# Reshaping a minibinder against flagellar FliJ

The surface this binder covered on the flagellar protein FliJ from Pyrinomonas was helical, with alanine, leucine, isoleucine and tyrosine side chains lying among charged and polar ones. All structures and binding outcomes described here were computed predictions, not measurements.

Target sequence: MKRFRFSLQSVHNLRLTLRECAERELAEKECAVAEAIERLADIQRKQSEATRAYTELMRTGEPKAHEIAICAAYIARLEQQEREARARLAQLERERDLARQKVIEAAQAAETTEKLRERQYAQHRSEVLRLEQQLLDEIATLSVARQLTR

Starting binder, 67 residues: MNVLEQLKALIEEAEAENALPPIAMGFLKAFYEEAGKSADDPNDQRQIREVMGTVRAELERRAREAS

Structure prediction before any mutation:
């Protein structure tokens, strides 16, 4: 009995490999986005802490100009870092979205060849079953013929 | 010494002399920690030098008053 051989097996294997590569890239980008979100949250926590400390400094007396300048420098640094972290997050989100689209496209390509493979296999299986029935019918006919000649 | 090492040395001097109240010292140390993450950027180096100038001016003022 002839084995099933899918005429586009090499193309299908390549598409499966490309899907796996796209999925790995997406996972990496999702990790990077999560890390960027955590970085932004950390900066925001530090901004909250700095605001509370600055309010305490102003409440407890007459802070000198250099003390205010030092606090303002740290707060300004945090604001700069927040702007940079937001820009980095936005860039990573765009990269993650592009990677997600690549996964969708690779999955669609692999699904197309998988469905063709399933169709060819069903056709092959139907033909094998048809040929087996023909053989069984021929055997039965020959058995009857032998019985009639003896 | 690079600018970040200079800032660290200045922080240690200010701490040893108790030149800044605890809240301001805390901000200075926090600034140092954040500045170390990107100290090679020229804009960051300018910010570090401005903070160092502020602290140095206070240390010099204190030295004049002690003499």
């Amino acid at each position: 009995m002839k084995r099933f051989r899918f005429s586009l097996q090499s193309v299908h294997n390549l598409r499966l490999t490309l899907r796996e590569c796209a999925e790995r890239e997406l996972a990496e980008k999702e990790c990077a986005v999560a890390e960027a979100i955590e970085r932004l949250a950390d900066i925001q926590r530090k901004q909250s802490e700095a605001t509370r400390a600055y309010t305490e400094l102003m409440r407890t007396g007459e802070p000198k100009a250099h003390e205010i300048a030092i606090c303002a420098a740290y707060i300004a640094r945090l604001e700069q870092q927040e702007r940079e972290a937001r820009a980095r997050l936005a860039q990573l989100e765009r990269e993650r979205d592009l990677a997600r689209q690549k996964v969708i496209e690779a999955a669609q390509a692999a699904e197309t060849t998988e469905k063709l493979r399933e169709r060819q296999y069903a056709q092959h299986r139907s033909e094998v079953l048809r040929l087996e029935q023909q053989l069984l019918d021929e055997i039965a006919t020959l058995s009857v013929a032998r019985q009639l000649t003896r | 010494m690079n600018v970040l090492e200079q800032l660290k040395a200045l922080i240690e001097e200010a701490e040893a002399e108790n030149a800044l109240p605890p809240i301001a010292m805390g901000f200075l140390k926090a600034f140092y920690e954040e500045a170390g993450k990107s100290a090679d950027d020229p804009n960051d180096q300018r910010q570090i030098r401005e903070v160092m100038g502020t602290v140095r001016a206070e240390l010099e003022r204190r030295a004049r008053e002690a003499s």

Each design made one change to the best design so far. Residues belong to the binder unless identified as the target's.

## 1. Gln47 to Phe

Following the change of Gln47 to Phe, the complex was predicted to be far less stable. Gln47, in helix 3, had made a hydrogen bond to target Gln80. A phenyl ring cannot form that bond, which may explain why the variant could not be placed reliably on the target.

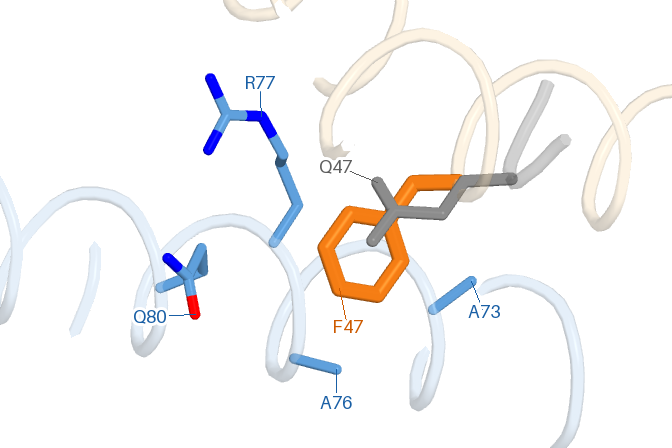
Gln47 (gray) to Phe (orange), with target Ala73, Ala76, Arg77 and Gln80 in blue. Each close-up shows one of several predicted models, with close polar atoms joined by dashes; only those that persist from model to model count as bonds in the text.

## 2. Ala24 to Gly

Changing Ala24 to Gly was expected to make the binder looser than the starting design. Ala24, in helix 2, had rested against target Glu67, whereas the variant's placement was uncertain. Glycine removes the methyl group and tends to destabilize a helix, and either effect could have mattered.

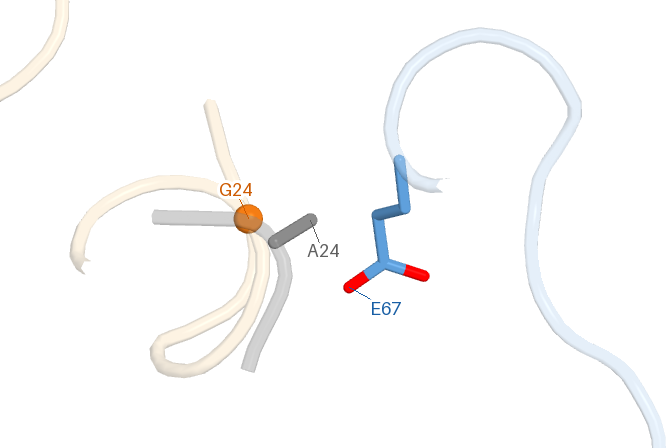
Ala24 to Gly, with target Glu67.

## 3. Val55 to Met

The Val55 to Met variant was predicted to bind far worse. Val55, in helix 3, had packed against target Ile70, but no dependable arrangement emerged with methionine. Both are hydrophobic, so the longer, more flexible side chain may simply have fitted poorly.

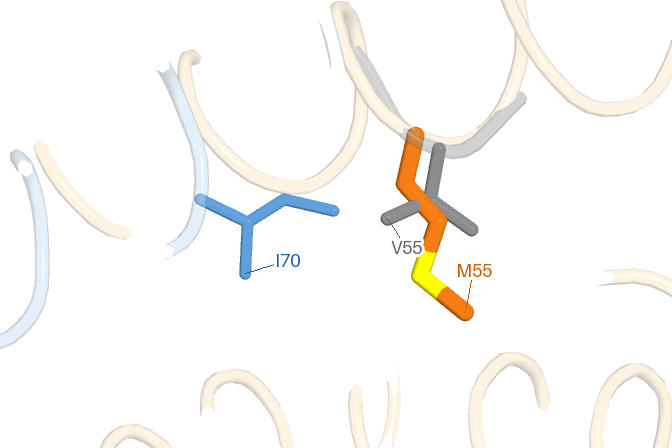
Val55 to Met, overlaid on the earlier pose, with target Ile70.

## 4. Leu28 to Tyr

With Leu28 changed to Tyr, the modelled complex was much less stable. Leu28 had also met target Ile70, from helix 2. The variant had no clear binding position, perhaps because a bulky ring with a hydroxyl did not suit this aliphatic contact.

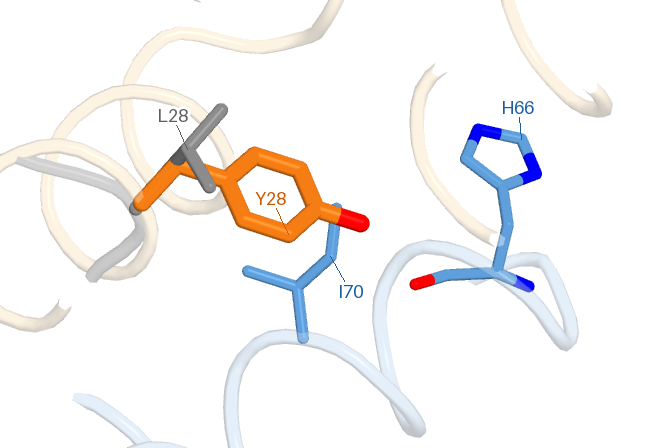
Leu28 to Tyr, overlaid on the earlier pose, with target His66 and Ile70.

## 5. Glu58 to Ser

Changing Glu58 to Ser gave a far looser binder in the prediction. Glu58, in helix 3, had lain against target His66. Serine is shorter and uncharged and may have been unable to keep that contact, though the variant's pose was too uncertain to tell.

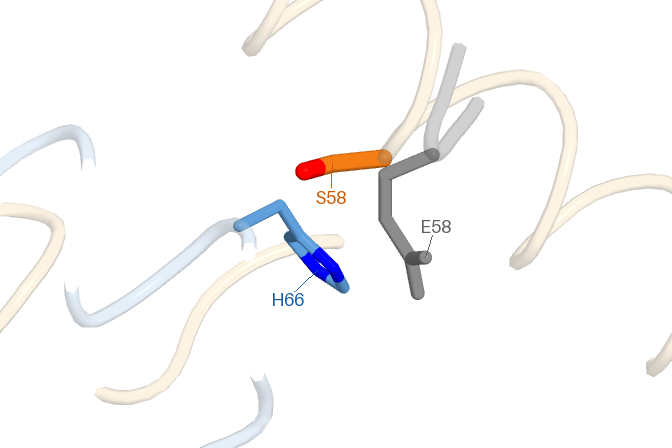
Glu58 to Ser, with target His66.

## 6. Phe31 to Glu

The Phe31 to Glu variant was computed to bind much worse. Phe31, in helix 2, had nestled against target Ala73, Tyr74 and Arg77. Glutamate could in principle pair with the arginine, yet no convincing complex formed, suggesting that the ring's broad nonpolar surface mattered more.

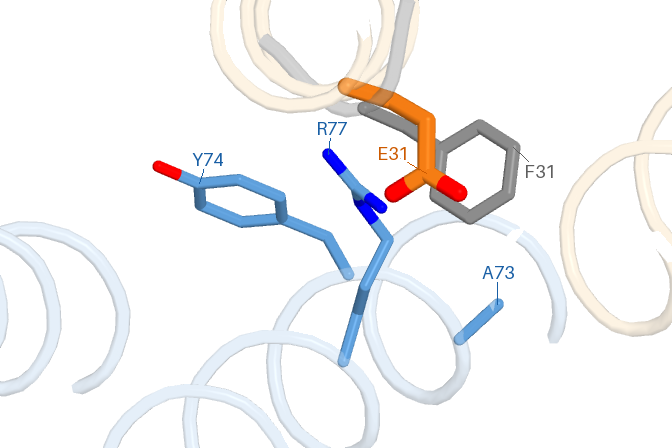
Phe31 to Glu, with target Ala73, Tyr74 and Arg77.

## 7. Glu58 to Gln

After Glu58 was changed to Gln, the predicted stability of the complex fell sharply. The contact with target His66 gave way to an uncertain placement. Glutamine keeps roughly the size of glutamate but, like serine, lacks its charge, so the two designs together pointed to a role for the negative charge.

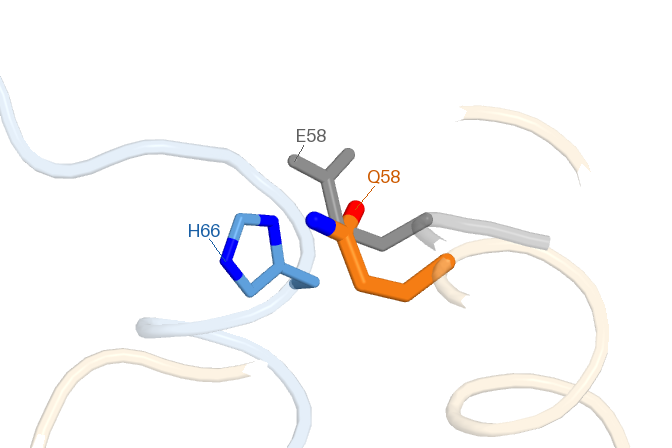
Glu58 to Gln, with target His66.

## 8. Asp44 to Asn

Changing Asp44 to Asn left predicted binding neither tighter nor looser. Asp44, in helix 3, had formed a salt bridge with target Arg77 and a hydrogen bond with target Gln80. Asparagine only leaned on that arginine, and Ile23 lost touch with target Glu56. These interactions therefore seemed dispensable, and the starting design remained the best design so far.

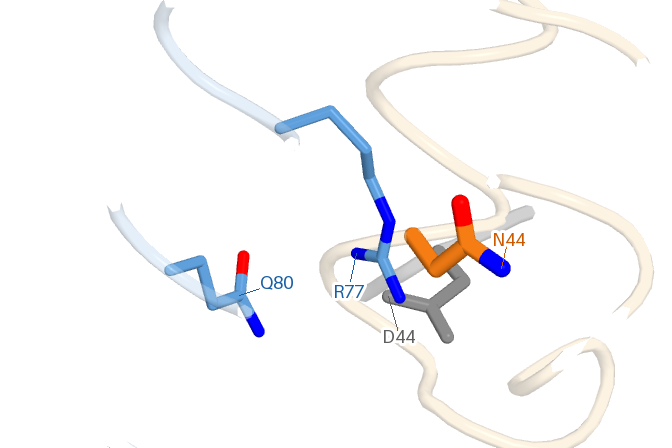
Asp44 to Asn, with target Arg77 and Gln80.

## 9. Ala35 to Gly

The Ala35 to Gly variant was predicted to bind better. At the end of helix 2, both residues only grazed target Arg77. Nearby, hydrogen bonds formed from Asn43 to target Gln80 and from Gln47 to target Arg77, replacing those from Asp44 and Ser38, respectively. Glycine's backbone freedom may have allowed this rearrangement, and the change was carried forward.

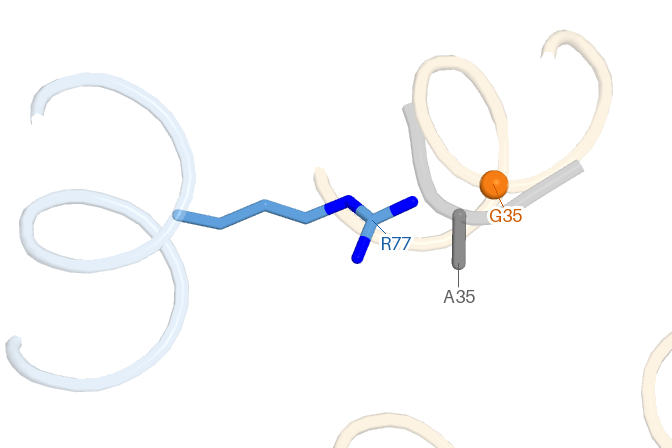
Ala35 to Gly, with target Arg77.

## 10. Gly35 to Glu

Following the change of Gly35 to Glu, the computed complex was less stable. Glycine had brushed target Arg77, while glutamate found no consistent partner, and Asn43 lost its hydrogen bond to target Gln80. Like alanine, glutamate may have restricted the backbone where the helix ended, and Gly35 stayed.

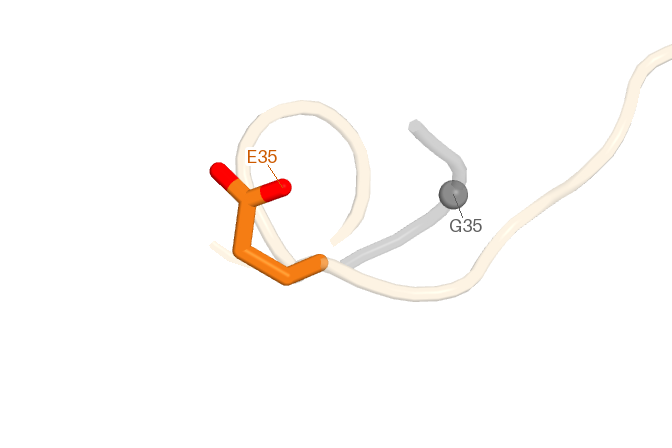
Gly35 to Glu, with the old binder overlaid on the new pose and no target residue near enough to draw.

## 11. Phe27 to Val

Changing Phe27 to Val was expected to loosen binding greatly. From helix 2, Phe27 had spread across target Ala50, Ala53, Tyr54, Cys71 and Tyr74. The variant lacked a trustworthy pose, probably because valine, although hydrophobic, was too small to cover that patch.

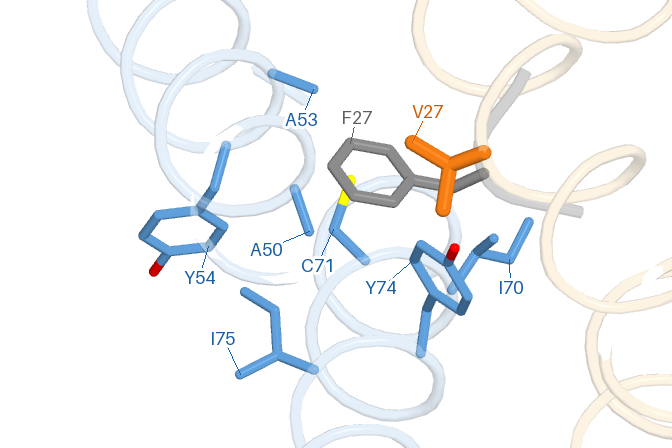
Phe27 to Val, with target residues including Ala50, Ala53, Tyr54, Cys71 and Tyr74.

## 12. Ile23 to Lys

The Ile23 to Lys variant bound far worse in the prediction. Ile23, early in helix 2, had touched target Glu56 and Leu57, but with lysine the binder's position was unresolved. Placing a charge beside the leucine may have cost more than any attraction to the glutamate returned.

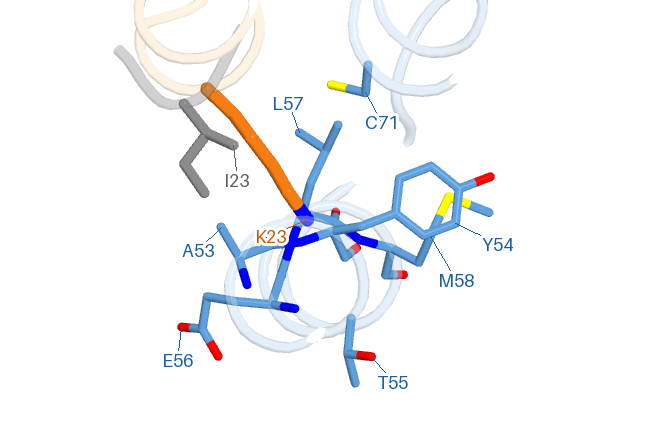
Ile23 to Lys, overlaid on the earlier pose, with target residues including Ala53, Glu56 and Leu57.

## 13. Asn43 to Tyr

With Asn43 changed to Tyr, the complex was predicted to be less stable. Asn43, in helix 3, had hydrogen bonded to target Gln80. Tyrosine made no lasting contact, and Gln47 lost its own bond to the same glutamine, so a small amide appeared to suit this polar spot better.

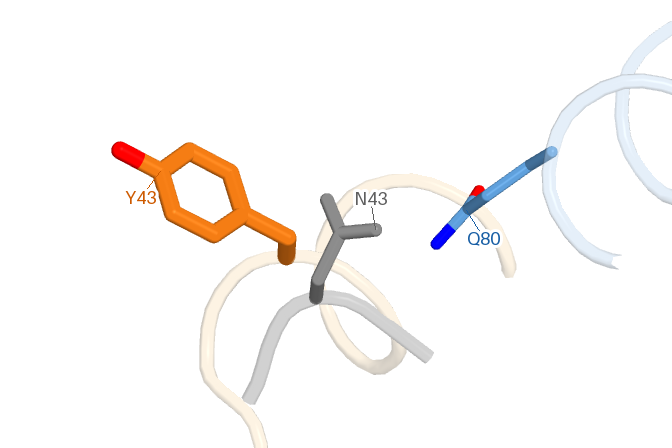
Asn43 to Tyr, with target Gln80.

## 14. Phe31 to Asp

Changing Phe31 to Asp made the modelled binding far looser. The ring that had met target Ala73, Tyr74 and Arg77 was gone, and the variant could not be positioned with confidence. As with glutamate, an acid seemed a poor substitute for aromatic packing here.

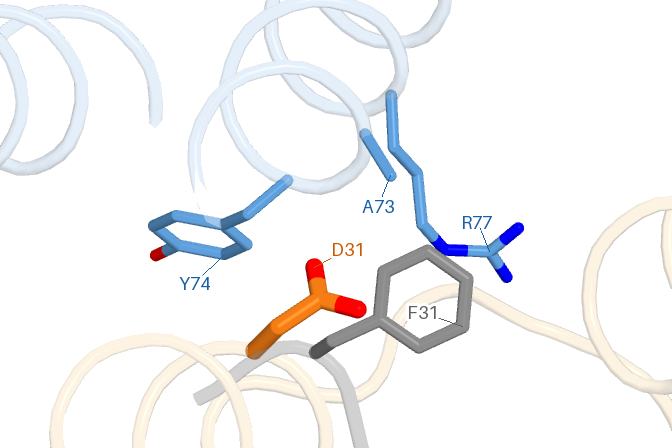
Phe31 to Asp, overlaid on the earlier pose, with target Ala73, Tyr74 and Arg77.

## 15. Ile23 to Thr

The Ile23 to Thr variant was predicted to bind much worse. Threonine kept the contact with target Leu57 but not with target Glu56. Phe27 gained a contact with target Ile70, and Asp44 replaced Asn43 in bonding to target Gln80. A smaller, more polar side chain may have covered the leucine less well, but these modest shifts did not explain so large a drop.

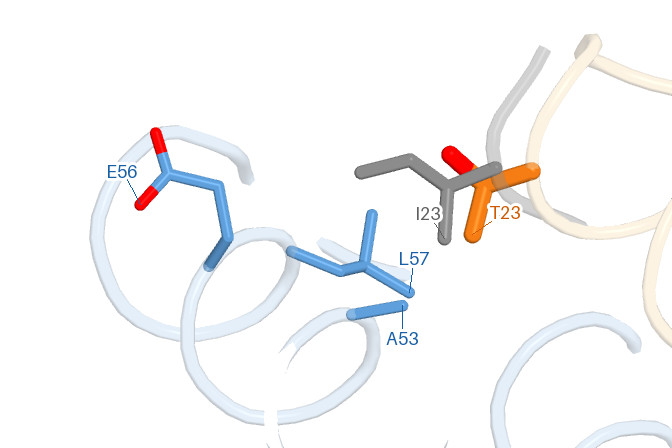
Ile23 to Thr, with target Ala53, Glu56 and Leu57.

## 16. Phe27 to Glu

After Phe27 was changed to Glu, the computed complex was about equally stable. The binder sat differently, however: Glu27 touched and hydrogen bonded to target Thr17, instead of the patch around target Tyr54 and Tyr74. The tie was thus no evidence that the original patch accepted a charge, and Phe27 was retained.

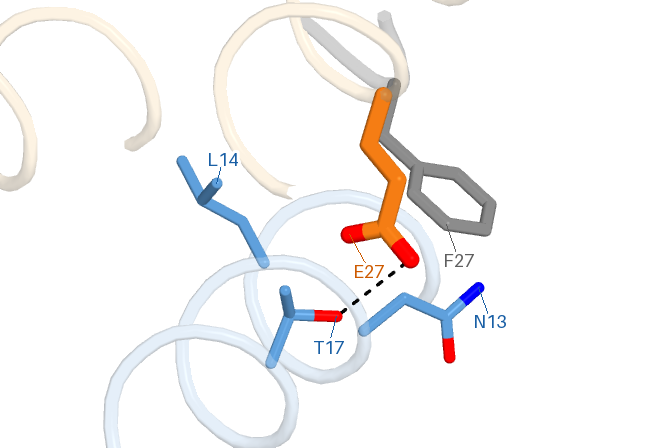
Phe27 to Glu, with the old binder overlaid on the new pose, beside target Asn13, Leu14 and Thr17.

## 17. Pro21 to Ser

Changing Pro21 to Ser was predicted to make the binder tighter. In the loop before helix 2, proline had merely rested on target Glu67, whereas serine, which can donate a hydrogen bond, formed one with it. Asp44 also gained packing against target Arg77, while Phe27 lost contact with target Tyr54. The new bond plausibly supplied the gain, and Ser21 was kept alongside Gly35.

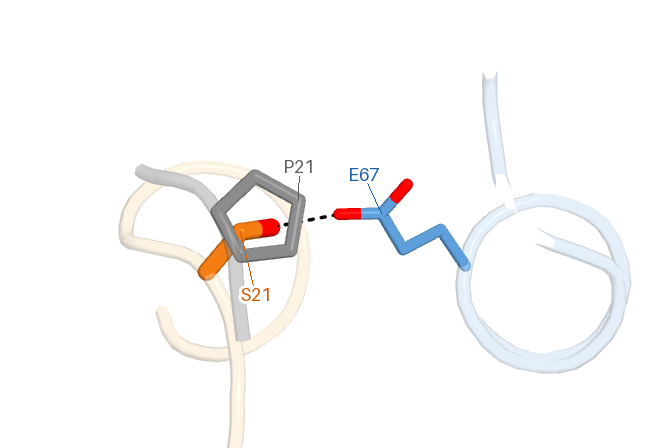
Pro21 to Ser, with target Glu67.

## 18. Lys37 to Phe

The Lys37 to Phe variant was computed to bind better. In the loop after helix 2, lysine had held its positive charge near target Arg39, while phenylalanine lay against target Arg77. The Gly35 backbone gained hydrogen bonds to target Arg77 and Gln81, and Phe27 regained target Tyr54, although packing was lost between Glu34 and target Leu78 and between Asp44 and target Arg77. Relief of repulsion and the new contacts may both have helped, and Phe37 was carried forward.

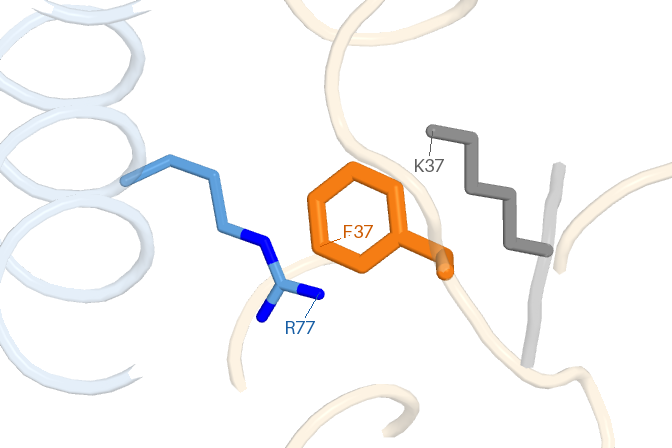
Lys37 to Phe, with the old binder overlaid on the new pose, beside target Arg77.

## 19. Ile23 to His

Following the change of Ile23 to His, predicted stability was about the same. Histidine met target Leu57 as isoleucine had. Phe27 gained target Ile70 and lost target Tyr54, while Leu20 parted from target Ile70. A largely neutral ring may have offered packing that charged lysine and small threonine could not, but Ile23 stayed.

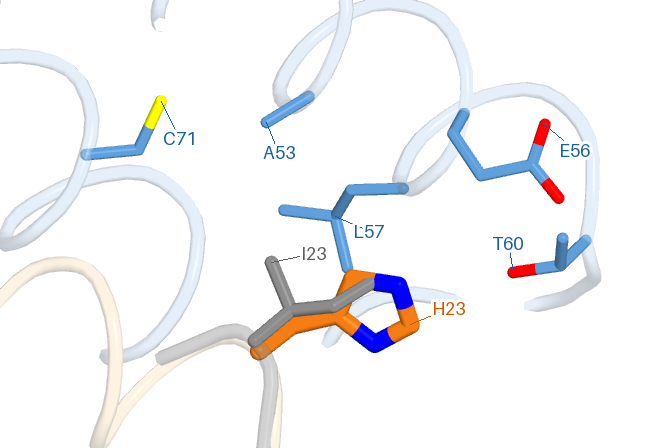
Ile23 to His, with target residues including Ala53, Glu56 and Leu57.

## What this target wanted from a binder

The best design overall was design 18, which combined Pro21 to Ser, Ala35 to Gly and Lys37 to Phe. It was predicted to bind far better than the start, with a confidently modelled interface.

Final sequence: MNVLEQLKALIEEAEAENALSPIAMGFLKAFYEEGGFSADDPNDQRQIREVMGTVRAELERRAREAS

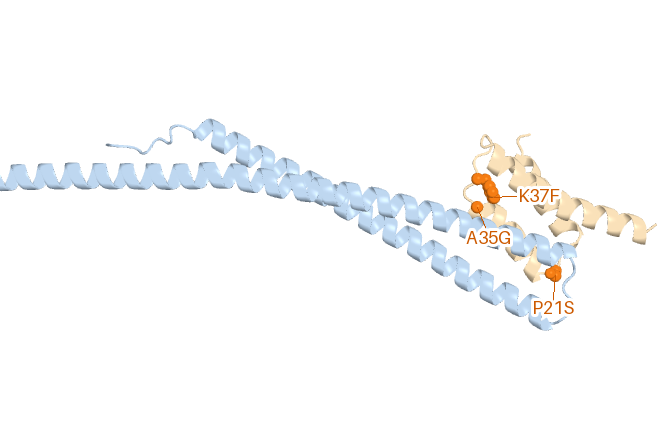
The final complex, with the target pale blue, the binder pale orange and side chains that differ from the start as orange spheres.

The predictions favored a well-fitted hydrophobic center: aromatic Phe27 and Phe31 around target Tyr74, aliphatic Leu28 and Val55 on target Ile70, and isoleucine or histidine at position 23 on target Leu57. Around it, they favored Ala24 and a hydrogen bond donor at position 21 beside target Glu67, an acid at position 58 beside target His66, and amides at positions 43 and 47. Near target Arg77, they preferred glycine at position 35 and phenylalanine at 37, while position 44 accepted either aspartate or asparagine.

They argued against shrinking Phe27 to valine, putting acids at position 31 or lysine or threonine at 23, and enlarging the residues on target Ile70. They also disfavored neutralizing Glu58, trading the helix 3 amides for aromatic rings, and placing glycine at position 24, within the helix.